Q: What surface of the target does this binder cover?

A: The target is a bacterial glutathione S-transferase domain protein, and the binder is a nanobody. It lies along an exposed strand and reaches onto neighbouring helices and loops, where hydrophobic side chains sit among acidic ones. All structures and binding outcomes here are computed, not measured.

Q: These are the sequences, numbered sequentially along each chain rather than by an antibody scheme.

Target: MDEPIYKILADAAYEAAKSEGRFLGTSDDLRDGFIHFSAGHQVAETLAKHYAGQEDLVLLAIDPNRLGEALKWEESRGGDLFPHLYAPLDLDAIVAEAPLDLDDDNRHILPEGIA

Starting binder: QVQLQESGGGLVQAGGSLRLSCAASGNTRSLNTMGWYRQAPGKERELVASISLSGRTDYADSVKGRFTISRDNAKNTVYLQMNSLKPEDTAVYYCAAETVGPWENGKLVLTPFIYWGQGTQVTVSS

In silico complex, binder last:
């Protein structure tokens, strides 16, 4: 498997997606017209900038080879390339999940090896 | 841990039908693919049918067209409708549920874990 890409998601949104059998995106994803993902090295900054202090989050590891041509690597704000999916996320592309708990300094604890 | 509770097995005449159910309980958040395996005496356990969260199915060739798997994702419950039953379908049927990889000891585990039910006997008389 090529390096995974990652989605940060509220627990409740993940449970709703599993109940429906598909994930269409967060409210931000729907507004933008594609599902936002992070490369492994982008996850920590995404958490710090957009999810600081938030509880009840899950990190999903996604196999990019299962997403097909709808997955595009595009320049986002800041100039870096980010993976964007122009389709619903096939839940079968999720290969692992981890809770994103907060440490004593109110920072999210990341799994090893994703940077 | 995940517990799988099967129901619906029993004795049926050839040509008849049975519907198996399997409900998952406990820590079900990581579950994805659920399905049914069977094992007849003296034989290895074999896949009968599976269904993923997204609805993708897989069937053993021997049951295609006769068995139908379905699931209710909200209830973490999988069903197997078995029609046109044959004596060769006689076996213990086991529910199975696979996880996505969990987070263990500070890292992601990319290998799924499989939970098994206790099994339910299906006997098809000629």
């Amino acid at each position: 498997m090529d390096e995974p890409i990652y989605k940060i998601l509220a627990d409740a949104a993940y449970e709703a997606a599993k109940s429906e059998g598909r994930f269409l995106g967060t409210s931000d994803d729907l507004r933008d017209g594609f599902i936002h993902f992070s490369a492994g090295h982008q996850v920590a900054e995404t958490l710090a900038k957009h999810y600081a202090g938030q509880e009840d989050l899950v990190l999903l590891a996604i196999d990019p080879n299962r997403l097909g041509e709808a997955l595009k690597w595009e320049e986002s704000r800041g100039g870096d390339l980010f993976p964007h999916l122009y389709a619903p996320l096939d839940l079968d592309a999720i290969v692992a999940e981890a809770p994103l708990d907060l440490d004593d300094d109110n920072r999210h604890i990341l799994p090893e090896g994703i940077a | 841990q995940v517990q799988l509770q099967e129901s619906g097995g029993g004795l049926v005449q050839a040509g008849g039908s049975l519907r198996l159910s399997c409900a998952a309980s406990g820590n079900t958040r990581s579950l994805n693919t659920m399905g049914w395996y069977r094992q007849a005496p003296g034989k290895e356990r074999e896949l009968v049918a599976s269904i993923s969260l997204s609805g993708r199915t897989d069937y053993a060739d021997s049951v295609k067209g006769r068995f139908t798997i379905s699931r209710d994702n909200a209830k973490n419950t999988v069903y197997l409708q078995m029609n046109s039953l044959k004596p060769e379908d006689t076996a213990v049927y086991y529910c199975a549920a696979e996880t996505v990889g969990p987070w263990e000891n500070g890292k992601l585990v990319l290998t799924p874990f499989i939970y098994w039910g206790q099994g339910t006997q299906v006997t098809v008389s000629s």

How do they meet?

A: In the binder's CDR3, G101 pairs backbone to backbone with target V95 and E97, while W103 and L108 rest around target A98 and P111. R29 in CDR1 forms salt bridges with target D11 and E97, and R56 in CDR2 with target D90 and D92.

Q: Would you expect the first replacement in the binder, V100P, to destabilise the complex?

A: No, the complex is likely stabilised, and this becomes the working design. Like valine, proline at this CDR3 position lies against target I94, A96 and E97, so it may help by restricting the loop's shape. Binder N32 gains a hydrogen bond to the backbone of target L91, although S52 and S54 lose theirs to target D92, and R29 loses its bridge to target D11.

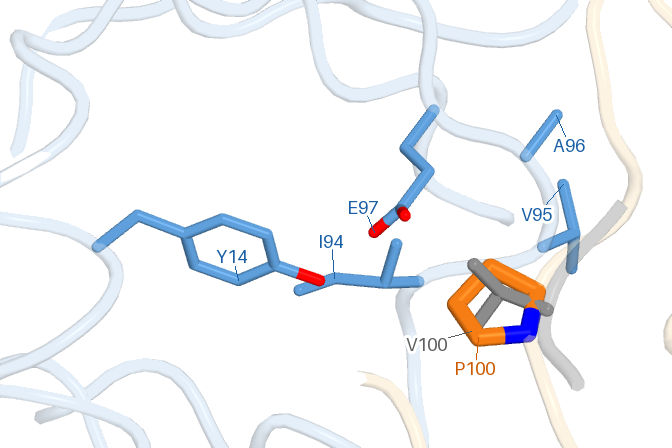
V100P beside target Y14 and I94 to E97, with the old side chain gray, the new one orange and target residues blue. Each close-up shows one of several predicted models, with close polar atoms joined by dashes; the text goes by what most predictions agree on, which may be fewer bonds.

Q: Characterise the binding outcome of P102L.

A: Predicted binding is impaired, so the working design stays. Either residue at this CDR3 position only grazes target E97, and the contacts do not explain the loss.

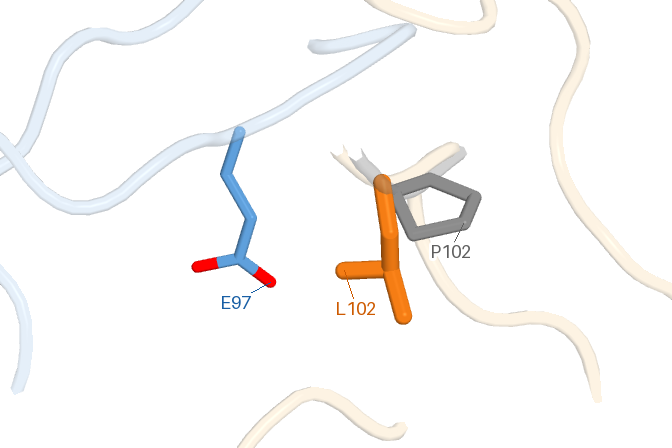
P102L beside target E97.

Q: How do P100I, G101E and L110D together alter recognition of the target?

A: Predicted recognition worsens greatly. The binder shifts, I100 loses target E97, and E101 lacks the backbone pairing that glycine makes. Further along CDR3, L110 rests against target M1 and P4, whereas the charged aspartate finds no steady partner. This step cannot apportion the blame.

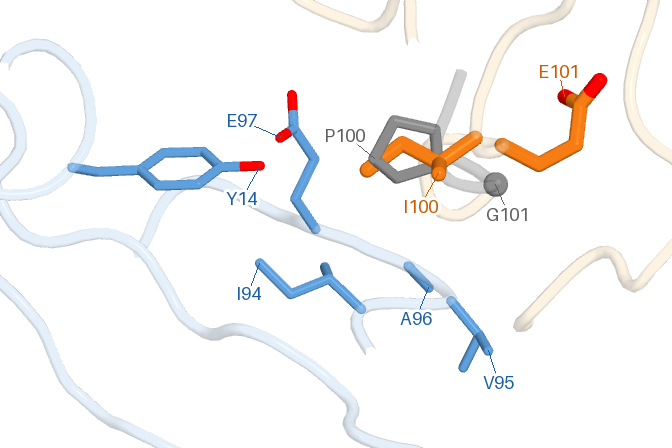
P100I and G101E with target Y14 and I94 to E97.

Q: What do R56N, P100V and L110D do to the strength of the complex?

A: They are predicted to weaken it. Neutral N56 offers a hydrogen bond to target D92 in place of arginine's salt bridges to D90 and D92. In a shifted pose, V100 misses target I94, and D110 again loses leucine's contacts.

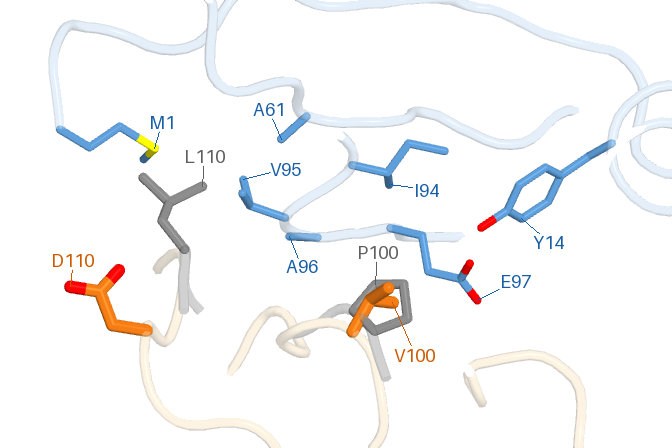
P100V and L110D with target M1, A61 and I94 to E97.

Q: Would you expect P100Y to destabilise the complex?

A: Yes, it is likely destabilised. Tyrosine keeps proline's partners and adds target V95, but binder N32 loses its bond to target L91, and binder L53 leaves target G21. Extra contact from the larger ring apparently does not make up for removing proline.

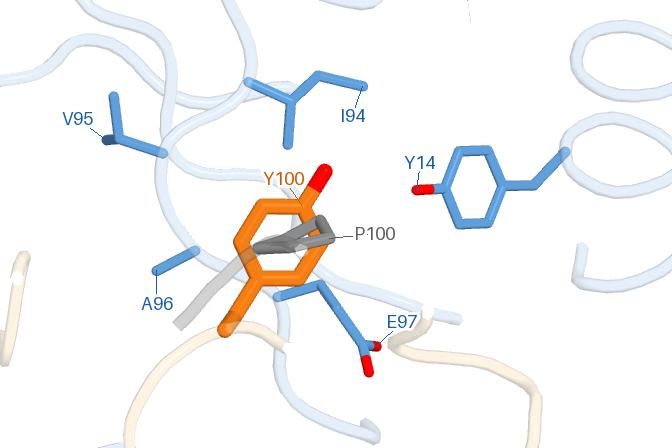
P100Y with target Y14 and I94 to E97.

Q: Characterise binding with S30F, L53M and L108A.

A: It is predicted to be severely impaired, and the binder has no reliable placement. In the working design, S30 in CDR1 hydrogen-bonds to target E97, L53 in CDR2 touches target K18 and G21, and L108 covers target A96, A98 and P111. Losing serine's hydroxyl or leucine's bulk could matter, but no single replacement is isolated.

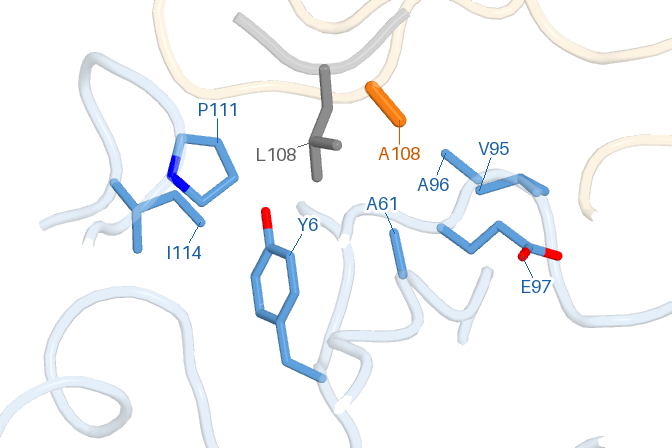
L108A with target Y6, A96 and P111 among its neighbours.

Q: How do S52T, G106N and K107P change recognition?

A: Modelled recognition becomes much worse. T52 in CDR2 gains a hydrogen bond to target D92, but in CDR3 both G106's backbone pairing and K107's contact with target E112 disappear. The new residues sit near target P4 in a shifted pose. Removing a flexible glycine and adding a rigid proline may reshape this turn.

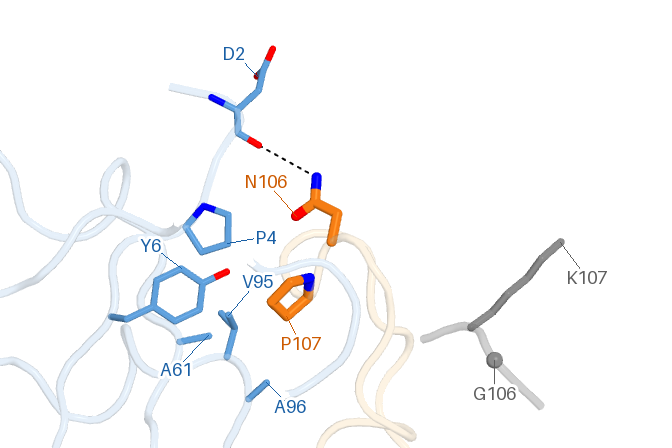
G106N and K107P near target D2, P4 and A61, with the old binder laid onto the new pose.

Q: What do N32Y, P100K and W103L do to the complex's strength?

A: They likely reduce it. Y32 in CDR1 loses the hydrogen bond to the backbone of target L91, which K100 now makes instead. L103 keeps target A98 and P111 but, being smaller than tryptophan, no longer reaches target I109 and L110. Any of these changes could contribute.

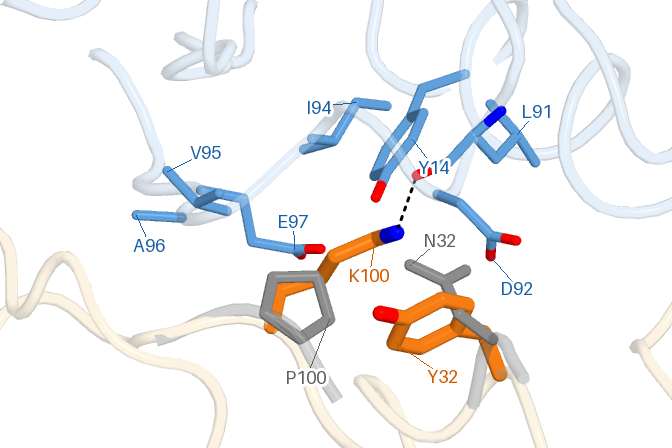
N32Y and P100K with target L91, D92 and I94 to E97.

Q: Would T33H, S54H and P100M destabilise the complex?

A: Yes, the predicted loss is large, with no dependable pose to inspect. In the working design, T33 in CDR1 hydrogen-bonds to target D92, S54 in CDR2 sits against target G21, and P100 lies on the strand. Histidines might crowd the sites of those two small residues, though proline is removed too.

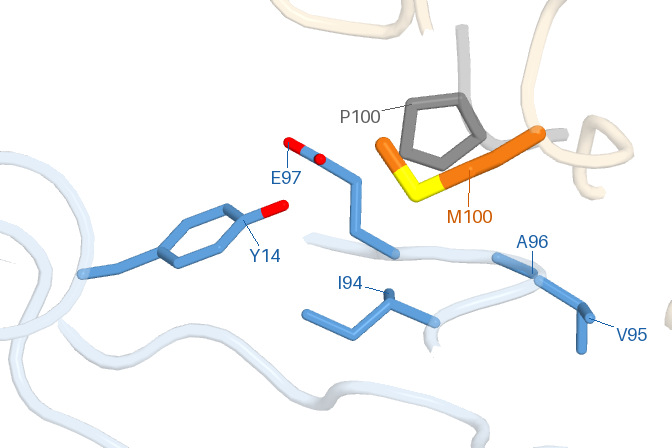
P100M with target Y14 and I94 to E97.

Q: Characterise the outcome of P100I alone.

A: Predicted binding is impaired. Isoleucine covers target I94 through E97, while binder N32 loses target L91, and binder L53 and S54 leave target G21. As with tyrosine, touching more of the strand is not enough.

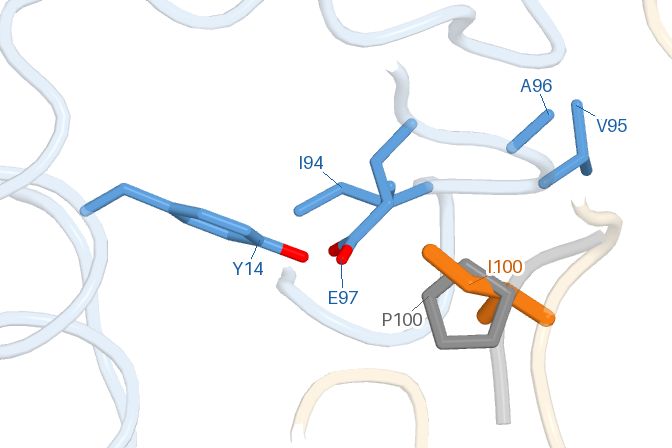
P100I with target Y14 and I94 to E97.

Q: How does G101E alone alter recognition?

A: Recognition is expected to worsen sharply. Glycine pairs with the backbone of target V95 and E97, whereas the glutamate variant cannot be placed with confidence. Between P100 and P102, the loop may need backbone angles that glycine adopts more easily.

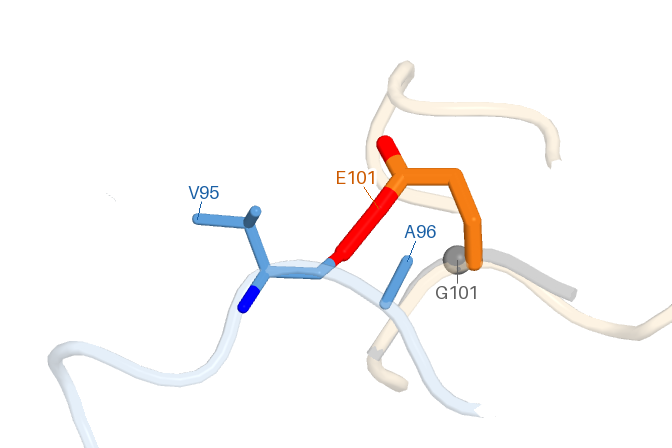
G101E beside target V95 and A96.

Q: What does P112Y do to the strength of the complex?

A: It weakens the modelled complex greatly. Binder P112, late in CDR3, rests on target V95, and with tyrosine no convincing arrangement emerges. The aromatic ring may be too large, or the loop may need proline's constraint.

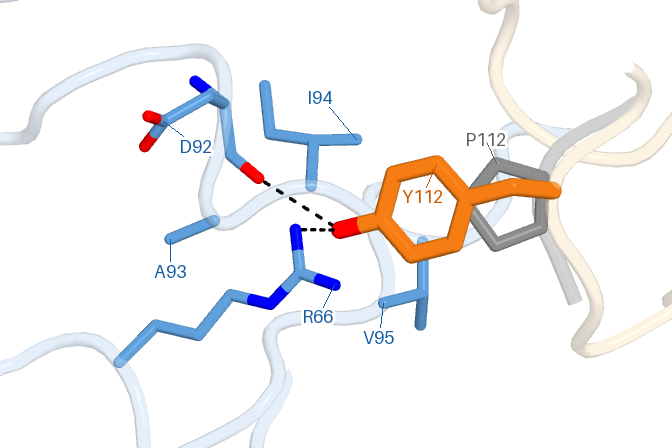
P112Y with target R66 and D92 to V95.

Q: Would you expect L110T to be destabilising?

A: Yes, strongly so in the prediction. Binder L110 meets target M1 and P4, and the shorter, more polar threonine leaves the pose uncertain. This suggests that leucine's hydrophobic reach matters.

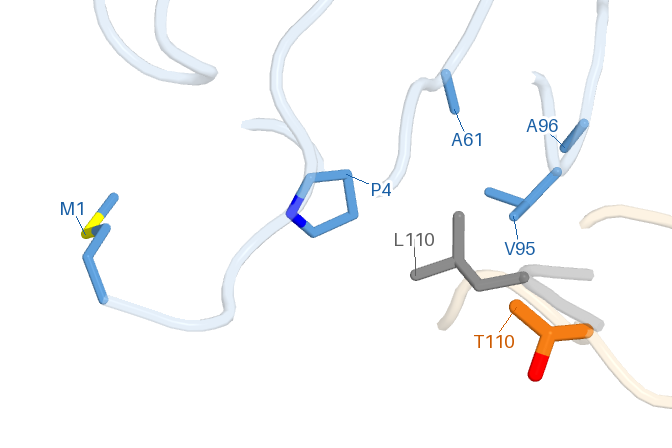
L110T with target M1, P4, A61, V95 and A96.

Q: Characterise binding with P112L.

A: It is likely much impaired, again without a trustworthy pose. Leucine is hydrophobic yet cannot stand in for proline against target V95. Together with the tyrosine result, this points to proline's compactness or its effect on the backbone.

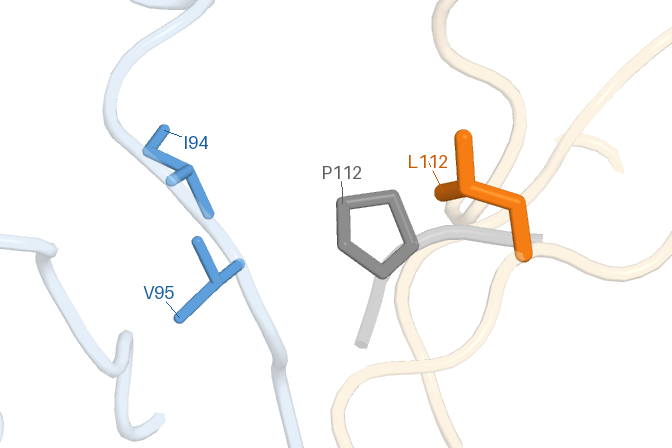
P112L beside target I94 and V95.

Q: How do R29N, S54R and P100V affect recognition?

A: Predicted recognition is far worse, and the new contacts cannot be read reliably. In the working design, R29 bridges to target E15 and bonds with K18. Asparagine removes its charge, R54 adds bulk where serine meets target G21, and V100 undoes the proline. Their separate effects are unknown.

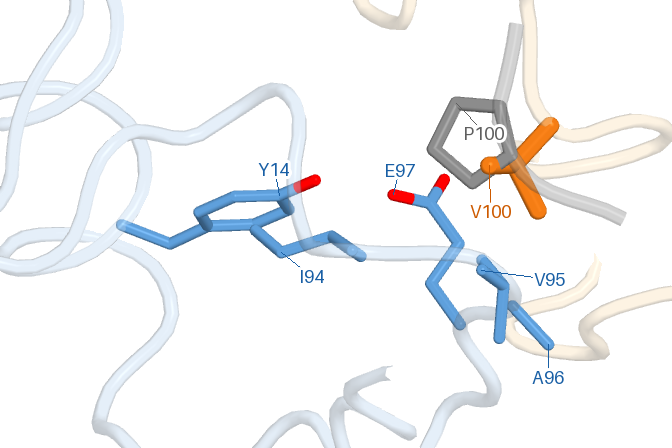
P100V near target Y14 and I94 to E97, with the variant laid onto the earlier design's pose.

Q: What does L108N do to the complex's strength?

A: The computed complex is much weaker. Leucine fits the nonpolar patch of target A96, A98 and P111, while asparagine only brushes A96 and the binder moves. A polar amide seems a poor match for this surface.

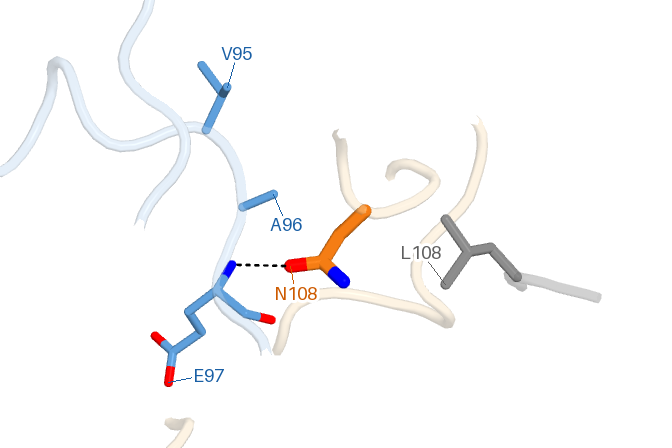
L108N near target V95 to E97, with the old binder laid onto the new pose.

Q: Would R56N, P100V and L110N destabilise the complex?

A: Yes, it is likely destabilised, so the working design still carries only V100P. N56 trades the salt bridges for a hydrogen bond to target D92, and V100 misses target I94. N110 leaves target M1 and P4 and merely skims V95. The combination loses with either asparagine or aspartate at 110, so negative charge there is unlikely to be the whole explanation.

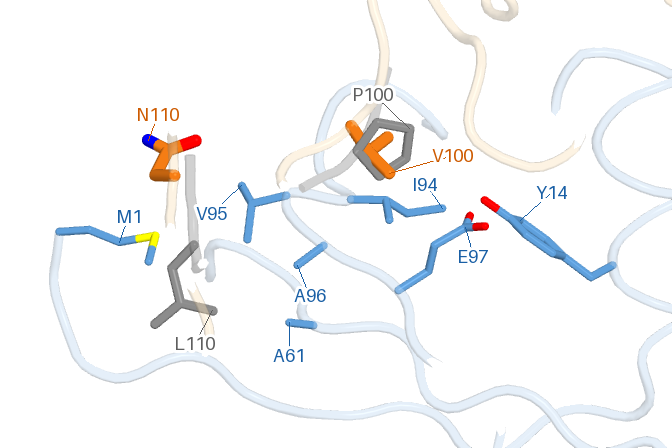
P100V and L110N with target M1, A61 and I94 to E97.

Q: Characterise the outcome of P100I, G101E and P102L together.

A: Predicted binding improves greatly, and this becomes the working design. The pose shifts, placing I100 on target V95, A96 and E97. E101 keeps the backbone pairing with target V95 and E97 and adds contact with A96. L102 lies against target E97 and P99, where proline hardly reaches E97. Binder R29 swaps target E15 for D11 and E97, though it gains those bridges in losing steps too.

Each of these replacements is unfavourable alone. A plausible reading is that removing both prolines lets the segment pair with the target strand without needing a glycine.

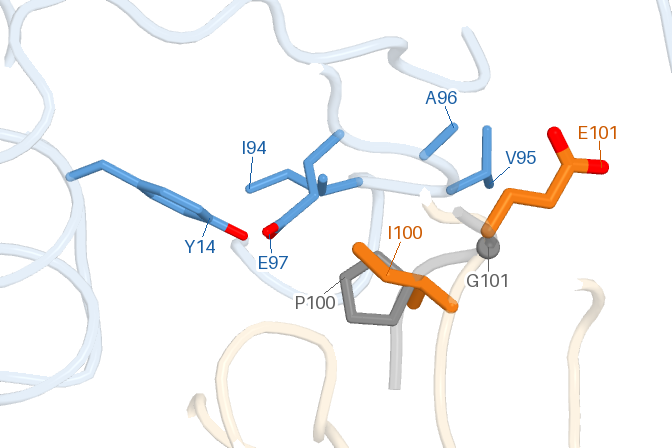
P100I and G101E with target Y14 and I94 to E97.

Q: Which design is best overall?

A: The one carrying V100I, G101E and P102L relative to the start. It is predicted to bind far better than the starting binder, with a confidently modelled interface.

Final binder: QVQLQESGGGLVQAGGSLRLSCAASGNTRSLNTMGWYRQAPGKERELVASISLSGRTDYADSVKGRFTISRDNAKNTVYLQMNSLKPEDTAVYYCAAETIELWENGKLVLTPFIYWGQGTQVTVSS

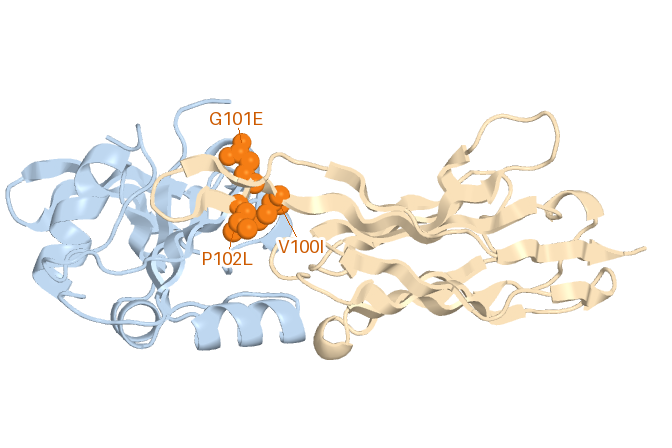
The whole final complex, with the target pale blue, the binder pale orange and side chains that differ from the start as orange spheres.

Q: What does this target want from a binder?

A: The predictions favour a CDR3 that pairs its backbone with target V95 and E97 and lays hydrophobic side chains alongside. Binder I100, E101 and L102 do this as a set, with W103 covering target A98 and P111. Around them, basic residues meet the target's acids: R29 with D11 and E97, R56 with D90 and D92, and K107 with E112. The small, polar binder residues S52 and S54 hydrogen-bond to target D92, and G106 pairs with the backbone of target E112.

At least in the design carrying P100, the predictions disfavour polar residues at binder 108 and 110, larger residues in place of P112, and glutamate at 101 between two prolines. They favour judging positions 100 to 102 together, because the single replacements give no sign of what the combination does.